# Tuning a minibinder against an antibiotic biosynthesis monooxygenase

The target is an antibiotic biosynthesis monooxygenase from Desulfobacterales, or possibly one domain of it. The site is a helical surface where small and hydrophobic residues lie among charged ones.

Target sequence: MIIVIFRMEVLVVKRKEFLQTAPVILSTASREPGCLTHNFGQDLEGENRFIVVQTWENQSGLDAYWCSDRFGTFMGTFHLLKNKPTIEIHAVSFTSGMEAIKAARSRVESMDTKSQQKPSQRSAK

Starting binder, 73 residues: MKKSKNLKKFEKRFEKISKKLIKKFKNGKIDIEGGLEKLFKFFKKFKKENGYLSDEDEYKGIREFINAVNKIK

Folding the sequences together gives this model.
Amino acid sequence: MIIVIFRMEVLVVKRKEFLQTAPVILSTASREPGCLTHNFGQDLEGENRFIVVQTWENQSGLDAYWCSDRFGTFMGTFHLLKNKPTIEIHAVSFTSGMEAIKAARSRVESMDTKSQQKPSQRSAK
Amino acid sequence: MKKSKNLKKFEKRFEKISKKLIKKFKNGKIDIEGGLEKLFKFFKKFKKENGYLSDEDEYKGIREFINAVNKIK
Repeated sequence: MIIVIFRMEVLVVKRKEFLQTAPVILSTASREPGCLTHNFGQDLEGENRFIVVQTWENQSGLDAYWCSDRFGTFMGTFHLLKNKPTIEIHAVSFTSGMEAIKAARSRVESMDTKSQQKPSQRSAK
Repeated sequence: MKKSKNLKKFEKRFEKISKKLIKKFKNGKIDIEGGLEKLFKFFKKFKKENGYLSDEDEYKGIREFINAVNKIK
């Protein structure tokens, strides 16, 4: 599984045009075979900054997308940006969900409960 | 020269397909994503038959289509 993150900063005077075009152009990535998810968001901590997060099944589908007119049309929006987008590409062999958080919290709580239930076995932690 | 002739051919054909898709959108036959899908297929076919087409020219066409559709919404 591959995670792709685009980060963009839009020219202030181009913000309206960008928001009218780029989100729907980018959303068409979902129609490319192998695109699992696509999310477009605004960075609340940065003026005119936007983030796209996509997950892809494999490199083959992602390469086809990068070579497609869908992505070419998105590249056509780069003149609306302060700079070219930054891109991060992560190859992922393992994924988990809320169960990882619950497991971690259970381990920590068990350690704390063990310390209270057996005060004669104190830990320096 | 070659790009200018190819660009004129593109603009003429794009206007025809865009007008057709806008009419389909008005009649509820497609949504905006469906229209974009057909335009991307048109771009791929056009480049295969006629050669080069810049990303900026494709974007300008898509922008005009999106703007026309948004005026209907």

Every structure and binding effect here is computed, not measured. Each mutant is built on and compared with the baseline, the best design so far.

Initially, binder helix 2 runs past target V24, T28, R31, D69 and R70, while helix 3 covers target E17, T21, I25 and much of the stretch from G72 to H79.

## 1. E33->D + F40->M + F43->Y + E58->G

Binder E33 grazes target V24, S27 and R31, and binder F40 rests against target T28, D69, R70 and T73. Binder F43 and E58 both neighbour target D69. With these mutations, predicted affinity falls sharply.

The new aspartate forms a salt bridge with target R31, tyrosine keeps target D69, and glycine has no steady partner. Methionine retains only target R70 and T73. Losing that ring may matter, but the mutations cannot be separated.

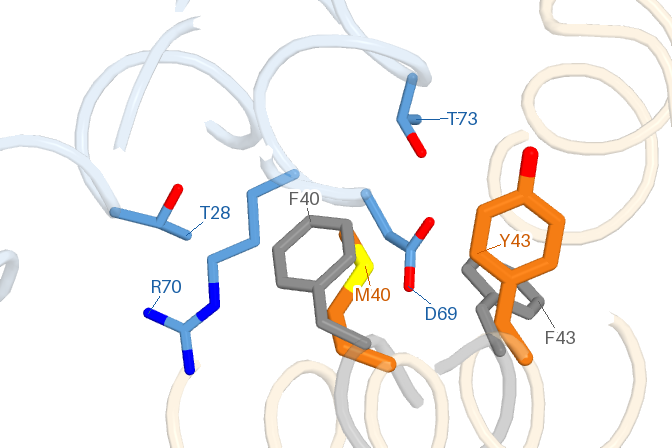
F40->M and F43->Y beside target T28, D69, R70 and T73, with old side chains gray, new ones orange and target residues blue. These views use one predicted model apiece and draw its polar contacts as dashes; the description keeps to bonds found in a majority of the models.

## 2. I66->A

Binder I66, on helix 3, leans on target T21 and V24. In the alanine mutant, predicted recognition of the target is far poorer.

The binder cannot be placed reliably, so its contacts are unknown. Alanine is probably too short to cover this largely hydrophobic patch.

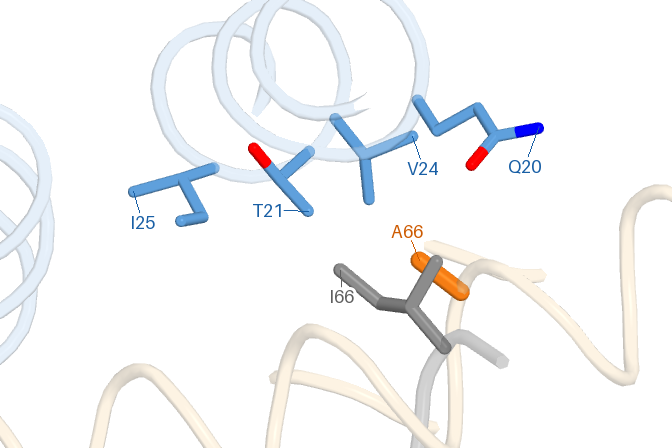
I66->A near target Q20, T21, V24 and I25.

## 3. F40->A + K44->Y + D55->Q + R63->K

Besides F40, this changes binder K44, which skims target D69; binder D55, against target G72; and binder R63, which touches target T21 and pairs with target E17. In this model, the binder appears much worse at binding.

Alanine loses target T28 and T73, glutamine makes only glancing contact, and lysine keeps only target E17. Tyrosine settles against target D69, but binder E37 loses its bridge to target R70. A cavity at binder position 40 is one plausible cause.

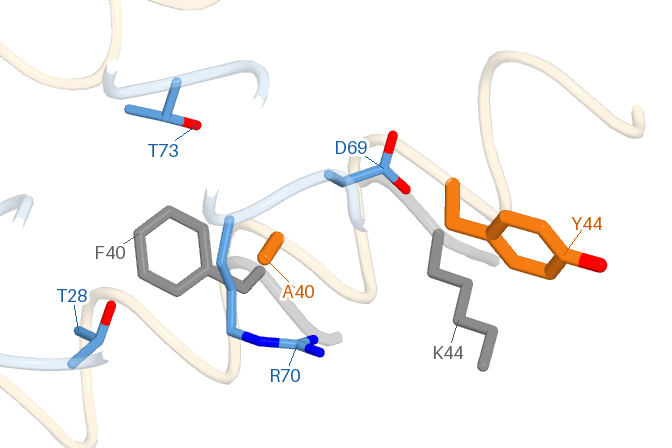
F40->A and K44->Y with target T28, D69, R70 and T73.

## 4. F40->N

Now the binder's ring over target T28, D69, R70 and T73 changes alone. Computed engagement of the target wanes steeply.

Asparagine still meets target D69 and R70 and hydrogen-bonds to target T73. Apparently a polar bond cannot replace the broad surface that phenylalanine buries.

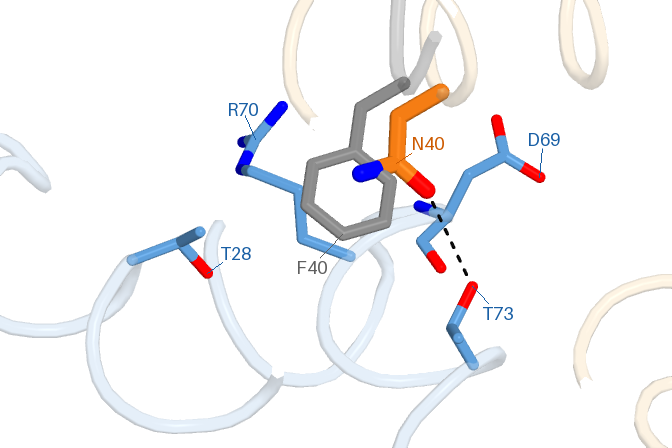
F40->N among target T28, D69, R70 and T73.

## 5. F43->H + K44->N + K47->N + D55->M

Binder F43, K44 and K47 surround target D69, the last forming a salt bridge, while binder D55 meets target G72. These mutations should make little difference to predicted binding, and the baseline stays.

Histidine keeps target D69, binder N47 hydrogen-bonds to it, and methionine spans target G72 and M75. These positions seem tolerant, though gains and losses could cancel.

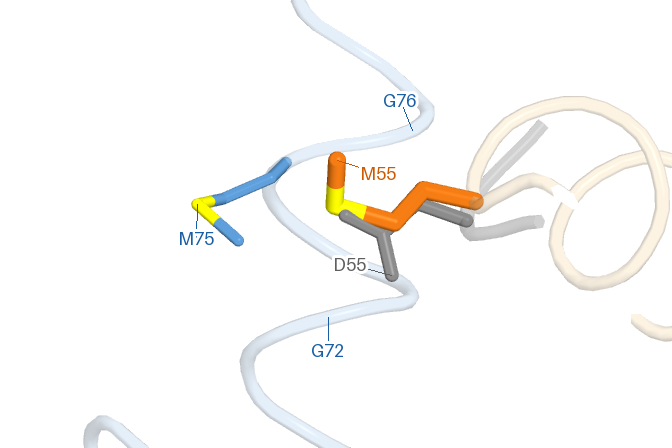
D55->M beside target G72, M75 and G76.

## 6. R63->K

Binder R63 lies along target T21 and bridges to target E17. With lysine, predicted affinity stays about where it was.

Both interactions survive, suggesting that either long, positive side chain serves. The baseline keeps arginine.

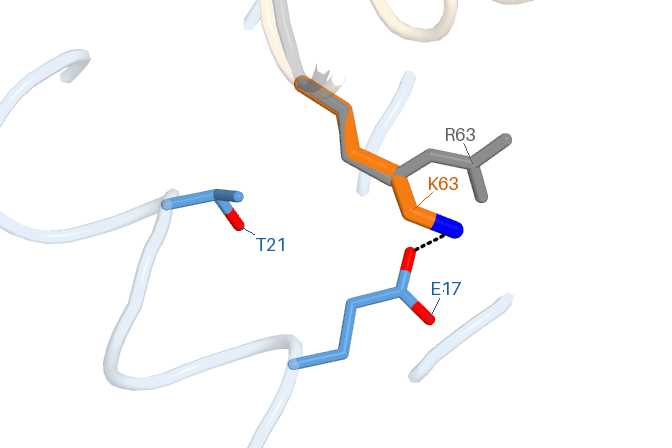
R63->K with target E17 and T21.

## 7. E37->D

Binder E37 touches target R31 and pairs with target R70. In the aspartate mutant, modelled recognition is essentially intact.

The shorter acid bridges to both arginines, yet the extra pairing brings no evident gain, and the mutation is not kept.

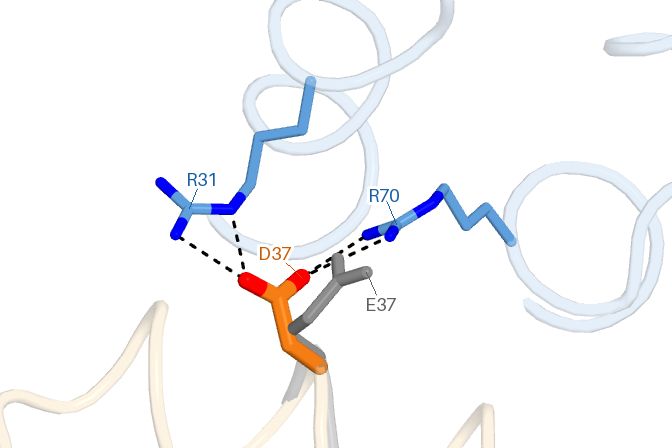
E37->D with target R31 and R70.

## 8. I66->M

Methionine replaces the binder's branched side chain over target T21 and V24. In the model, this leaves the binder worse at binding.

Methionine holds only target T21, and binder I32 also loses target V24. As with alanine, poor coverage of that valine is a likely explanation.

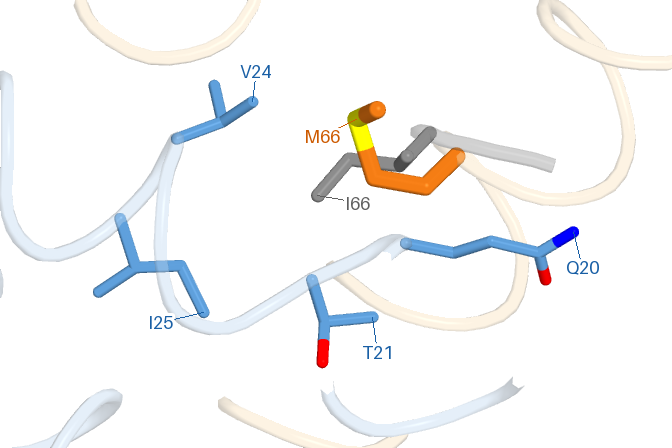
I66->M near target Q20, T21, V24 and I25.

## 9. S18->A

Binder S18, on helix 1, has no lasting target contact. Predicted engagement persists more or less unchanged.

Alanine makes none either, presumably explaining the indifference. Serine stays.

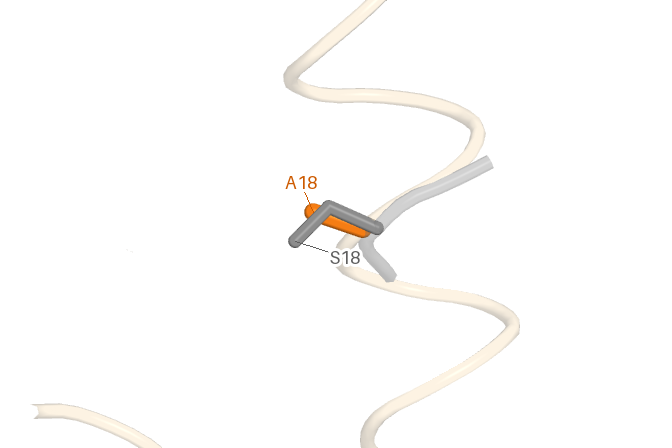
S18->A, with no target residue near enough to draw.

## 10. E58->Q

Binder E58, on helix 3, holds its negative charge close to target D69. Glutamine is predicted to make binding tighter, and this mutant becomes the baseline.

The amide hydrogen-bonds to target T73, although binder Y59 loses contact with that threonine. Relief of charge repulsion probably helps, perhaps together with the new bond.

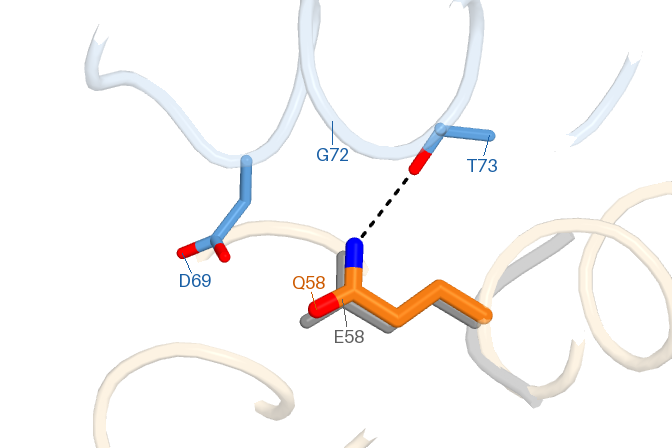
E58->Q beside target D69, G72 and T73.

## 11. E37->D + F43->I + D55->N + Q58->L

In this baseline, binder E37 meets target R31 and R70, binder F43 touches target D69, binder D55 covers target G72 and M75, and binder Q58 bonds to target T73. With these mutations, predicted affinity rises, and all four are carried forward.

Aspartate bridges to both arginines, isoleucine and leucine rest against target D69, and asparagine keeps the old contacts. Binder I66 gains target I25, while binder L36 and F40 lose target V24 and T28, respectively. Since E37->D alone is neutral, better packing or the removed charge at binder position 55 may contribute, but neither is isolated.

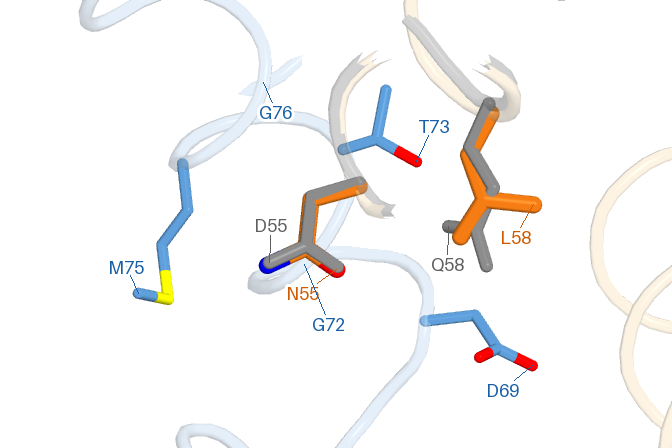
D55->N and Q58->L with target D69, G72, T73, M75 and G76.

## 12. K47->V + N55->K + E56->A + L58->Q

Binder K47 and L58 engage target D69, binder N55 covers target G72 and M75, and binder E56 brushes target G76 and H79. In this mutant, computed recognition is much poorer.

Valine, alanine and glutamine find no stable partners, and lysine keeps only target G72. Losing both the salt bridge and leucine's packing at target D69 may be responsible. Notice that glutamine does not recover its earlier hydrogen bond in this setting.

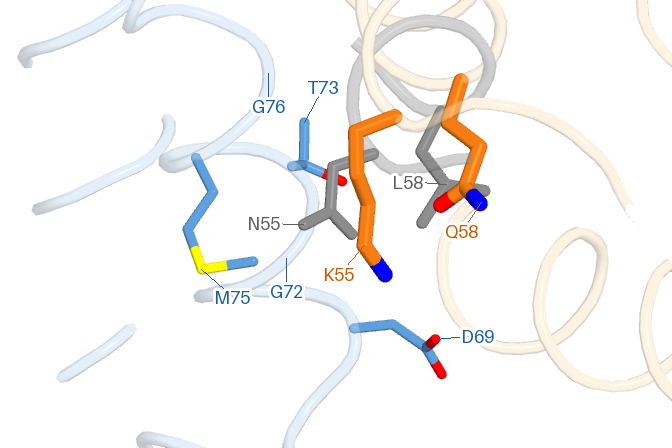
N55->K and L58->Q with target D69, G72, T73, M75 and G76.

## 13. E15->S + K41->A + N70->D + I72->L

Of these binder residues, only N70 reaches the target, glancing off its Q20. The modelled binder appears no better or worse at binding, so the baseline stands.

Aspartate keeps that faint contact and the others stay clear, consistent with positions outside the main interface.

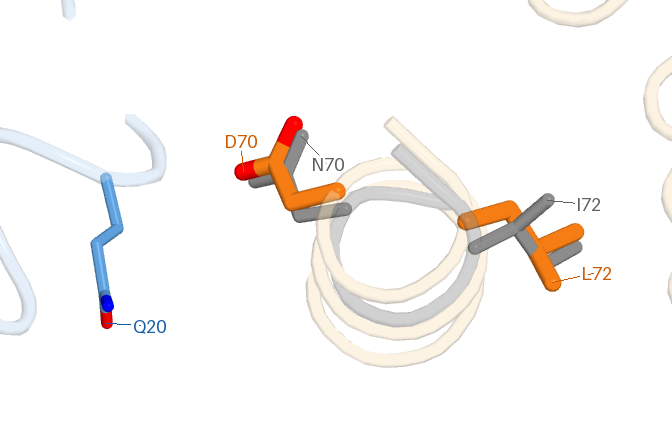
N70->D and I72->L with target Q20.

## 14. D37->W + F40->D + R63->H + I66->W

Binder D37 pairs with target R31 and R70, and binder R63 with target E17. Binder F40 covers target D69, R70 and T73, and binder I66 covers target V24 and I25. Predicted engagement drops drastically.

No trustworthy placement emerges. Lost salt bridges, an acid near target D69 and oversized tryptophans are all possible causes.

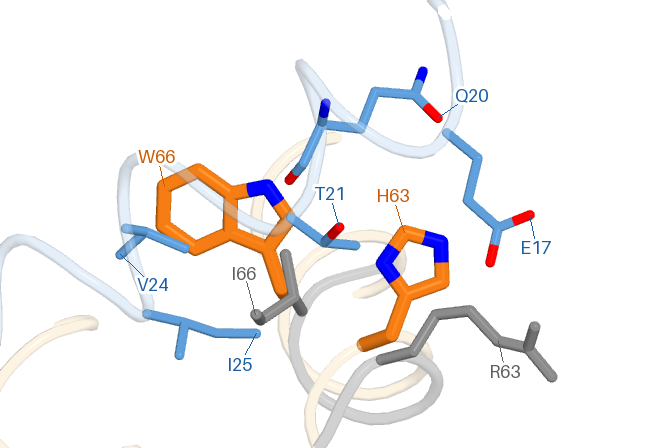
I66->W and R63->H, laid onto the baseline's pose, near target E17, Q20, T21, V24 and I25.

## 15. Y59->L

Binder Y59 hydrogen-bonds to target E17 and T21 and nestles among target T21, I25, T73, G76, T77 and H79. Leucine is expected to make binding weaker.

It reaches only target T73, G76 and T77, without the hydrogen bonds. Tyrosine's ring and hydroxyl seem to tie both sides of the site together.

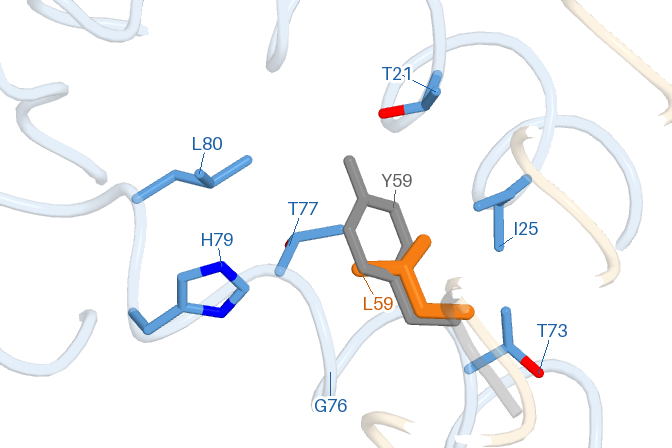
Y59->L among target T21, I25, T73, G76, T77 and H79.

## 16. E33->W + D37->E + F40->D + I43->R

On helix 2, binder E33 skims target R31, binder D37 bridges target R31 and R70, and binder F40 and I43 share target D69. With these mutations, computed affinity falls.

Tryptophan covers target S27, T28 and R31, and arginine bonds to target T73, but glutamate disengages. The new aspartate pairs with target R70 while sitting near the like charge of target D69. The added contacts probably cannot repay the lost ring and bridges.

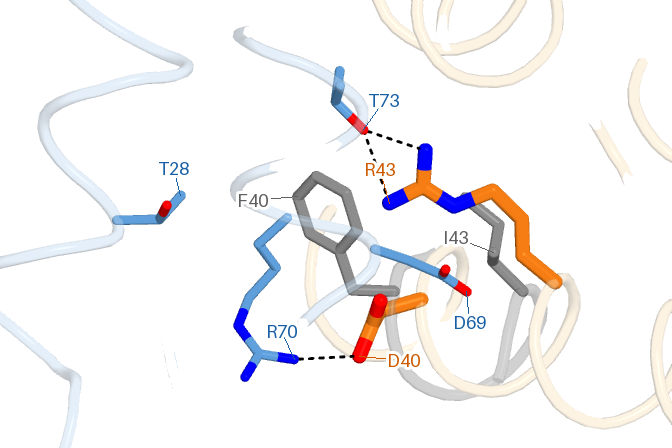
F40->D and I43->R with target T28, D69, R70 and T73.

## 17. D37->T + N55->F + L58->F + Y59->H

This changes the binder's acid at target R31 and R70, its asparagine at target G72 and M75, its leucine at target D69, and its widely connected tyrosine. Predicted recognition is far poorer.

The complex is too uncertain to read contacts from. Crowding by the phenylalanines may compound the loss of polar interactions.

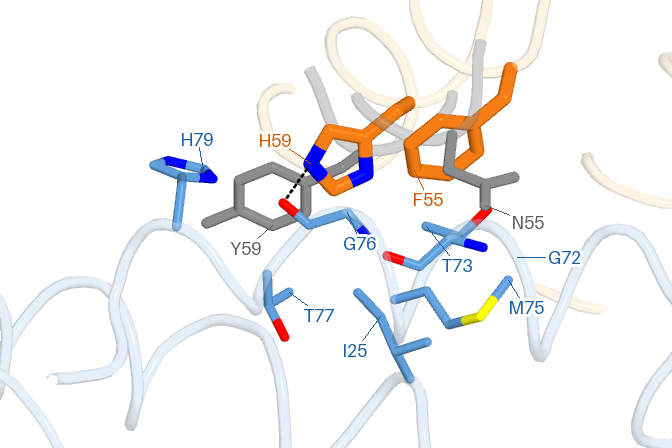
Y59->H and N55->F near target I25, G72, T73, M75, G76, T77 and H79.

## The final design and what the target wants

The best design is mutant 11, predicted to bind far better than the start, from which it differs by E37->D + F43->I + D55->N + E58->L.

Final sequence: MKKSKNLKKFEKRFEKISKKLIKKFKNGKIDIEGGLDKLFKFIKKFKKENGYLSNEDLYKGIREFINAVNKIK

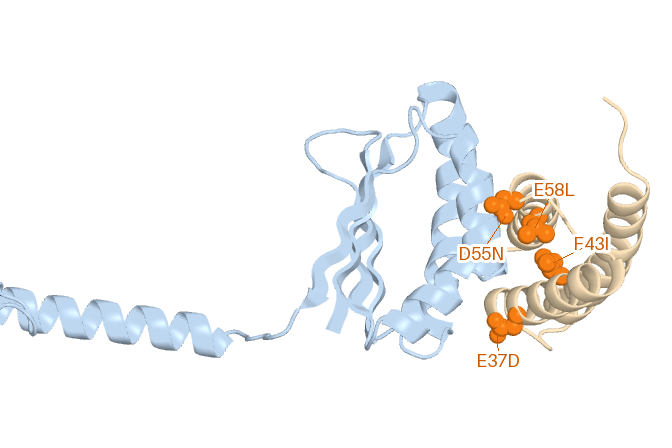
The final complex, with the target pale blue, the binder pale orange and side chains that differ from the start as orange spheres.

The predictions favor an interface carried by binder F40, Y59 and I66: an aromatic ring over target T73, a tyrosine bonding to target E17 and T21, and a branched hydrophobe on target V24 and I25. Binder I32 and I62 add packing but are untested.

Around this core, they favor an acid at binder position 37 facing target R31 and R70, and arginine or lysine at binder position 63 facing target E17. Near target D69, they favor an uncharged residue at binder position 58, with lysine or possibly a neutral hydrogen-bond donor at 47. Binder positions 43 and 55 look more permissive. The predictions argue against acids beside target D69, against trading away the rings at binder positions 40 and 59, and against a short or unbranched side chain at 66.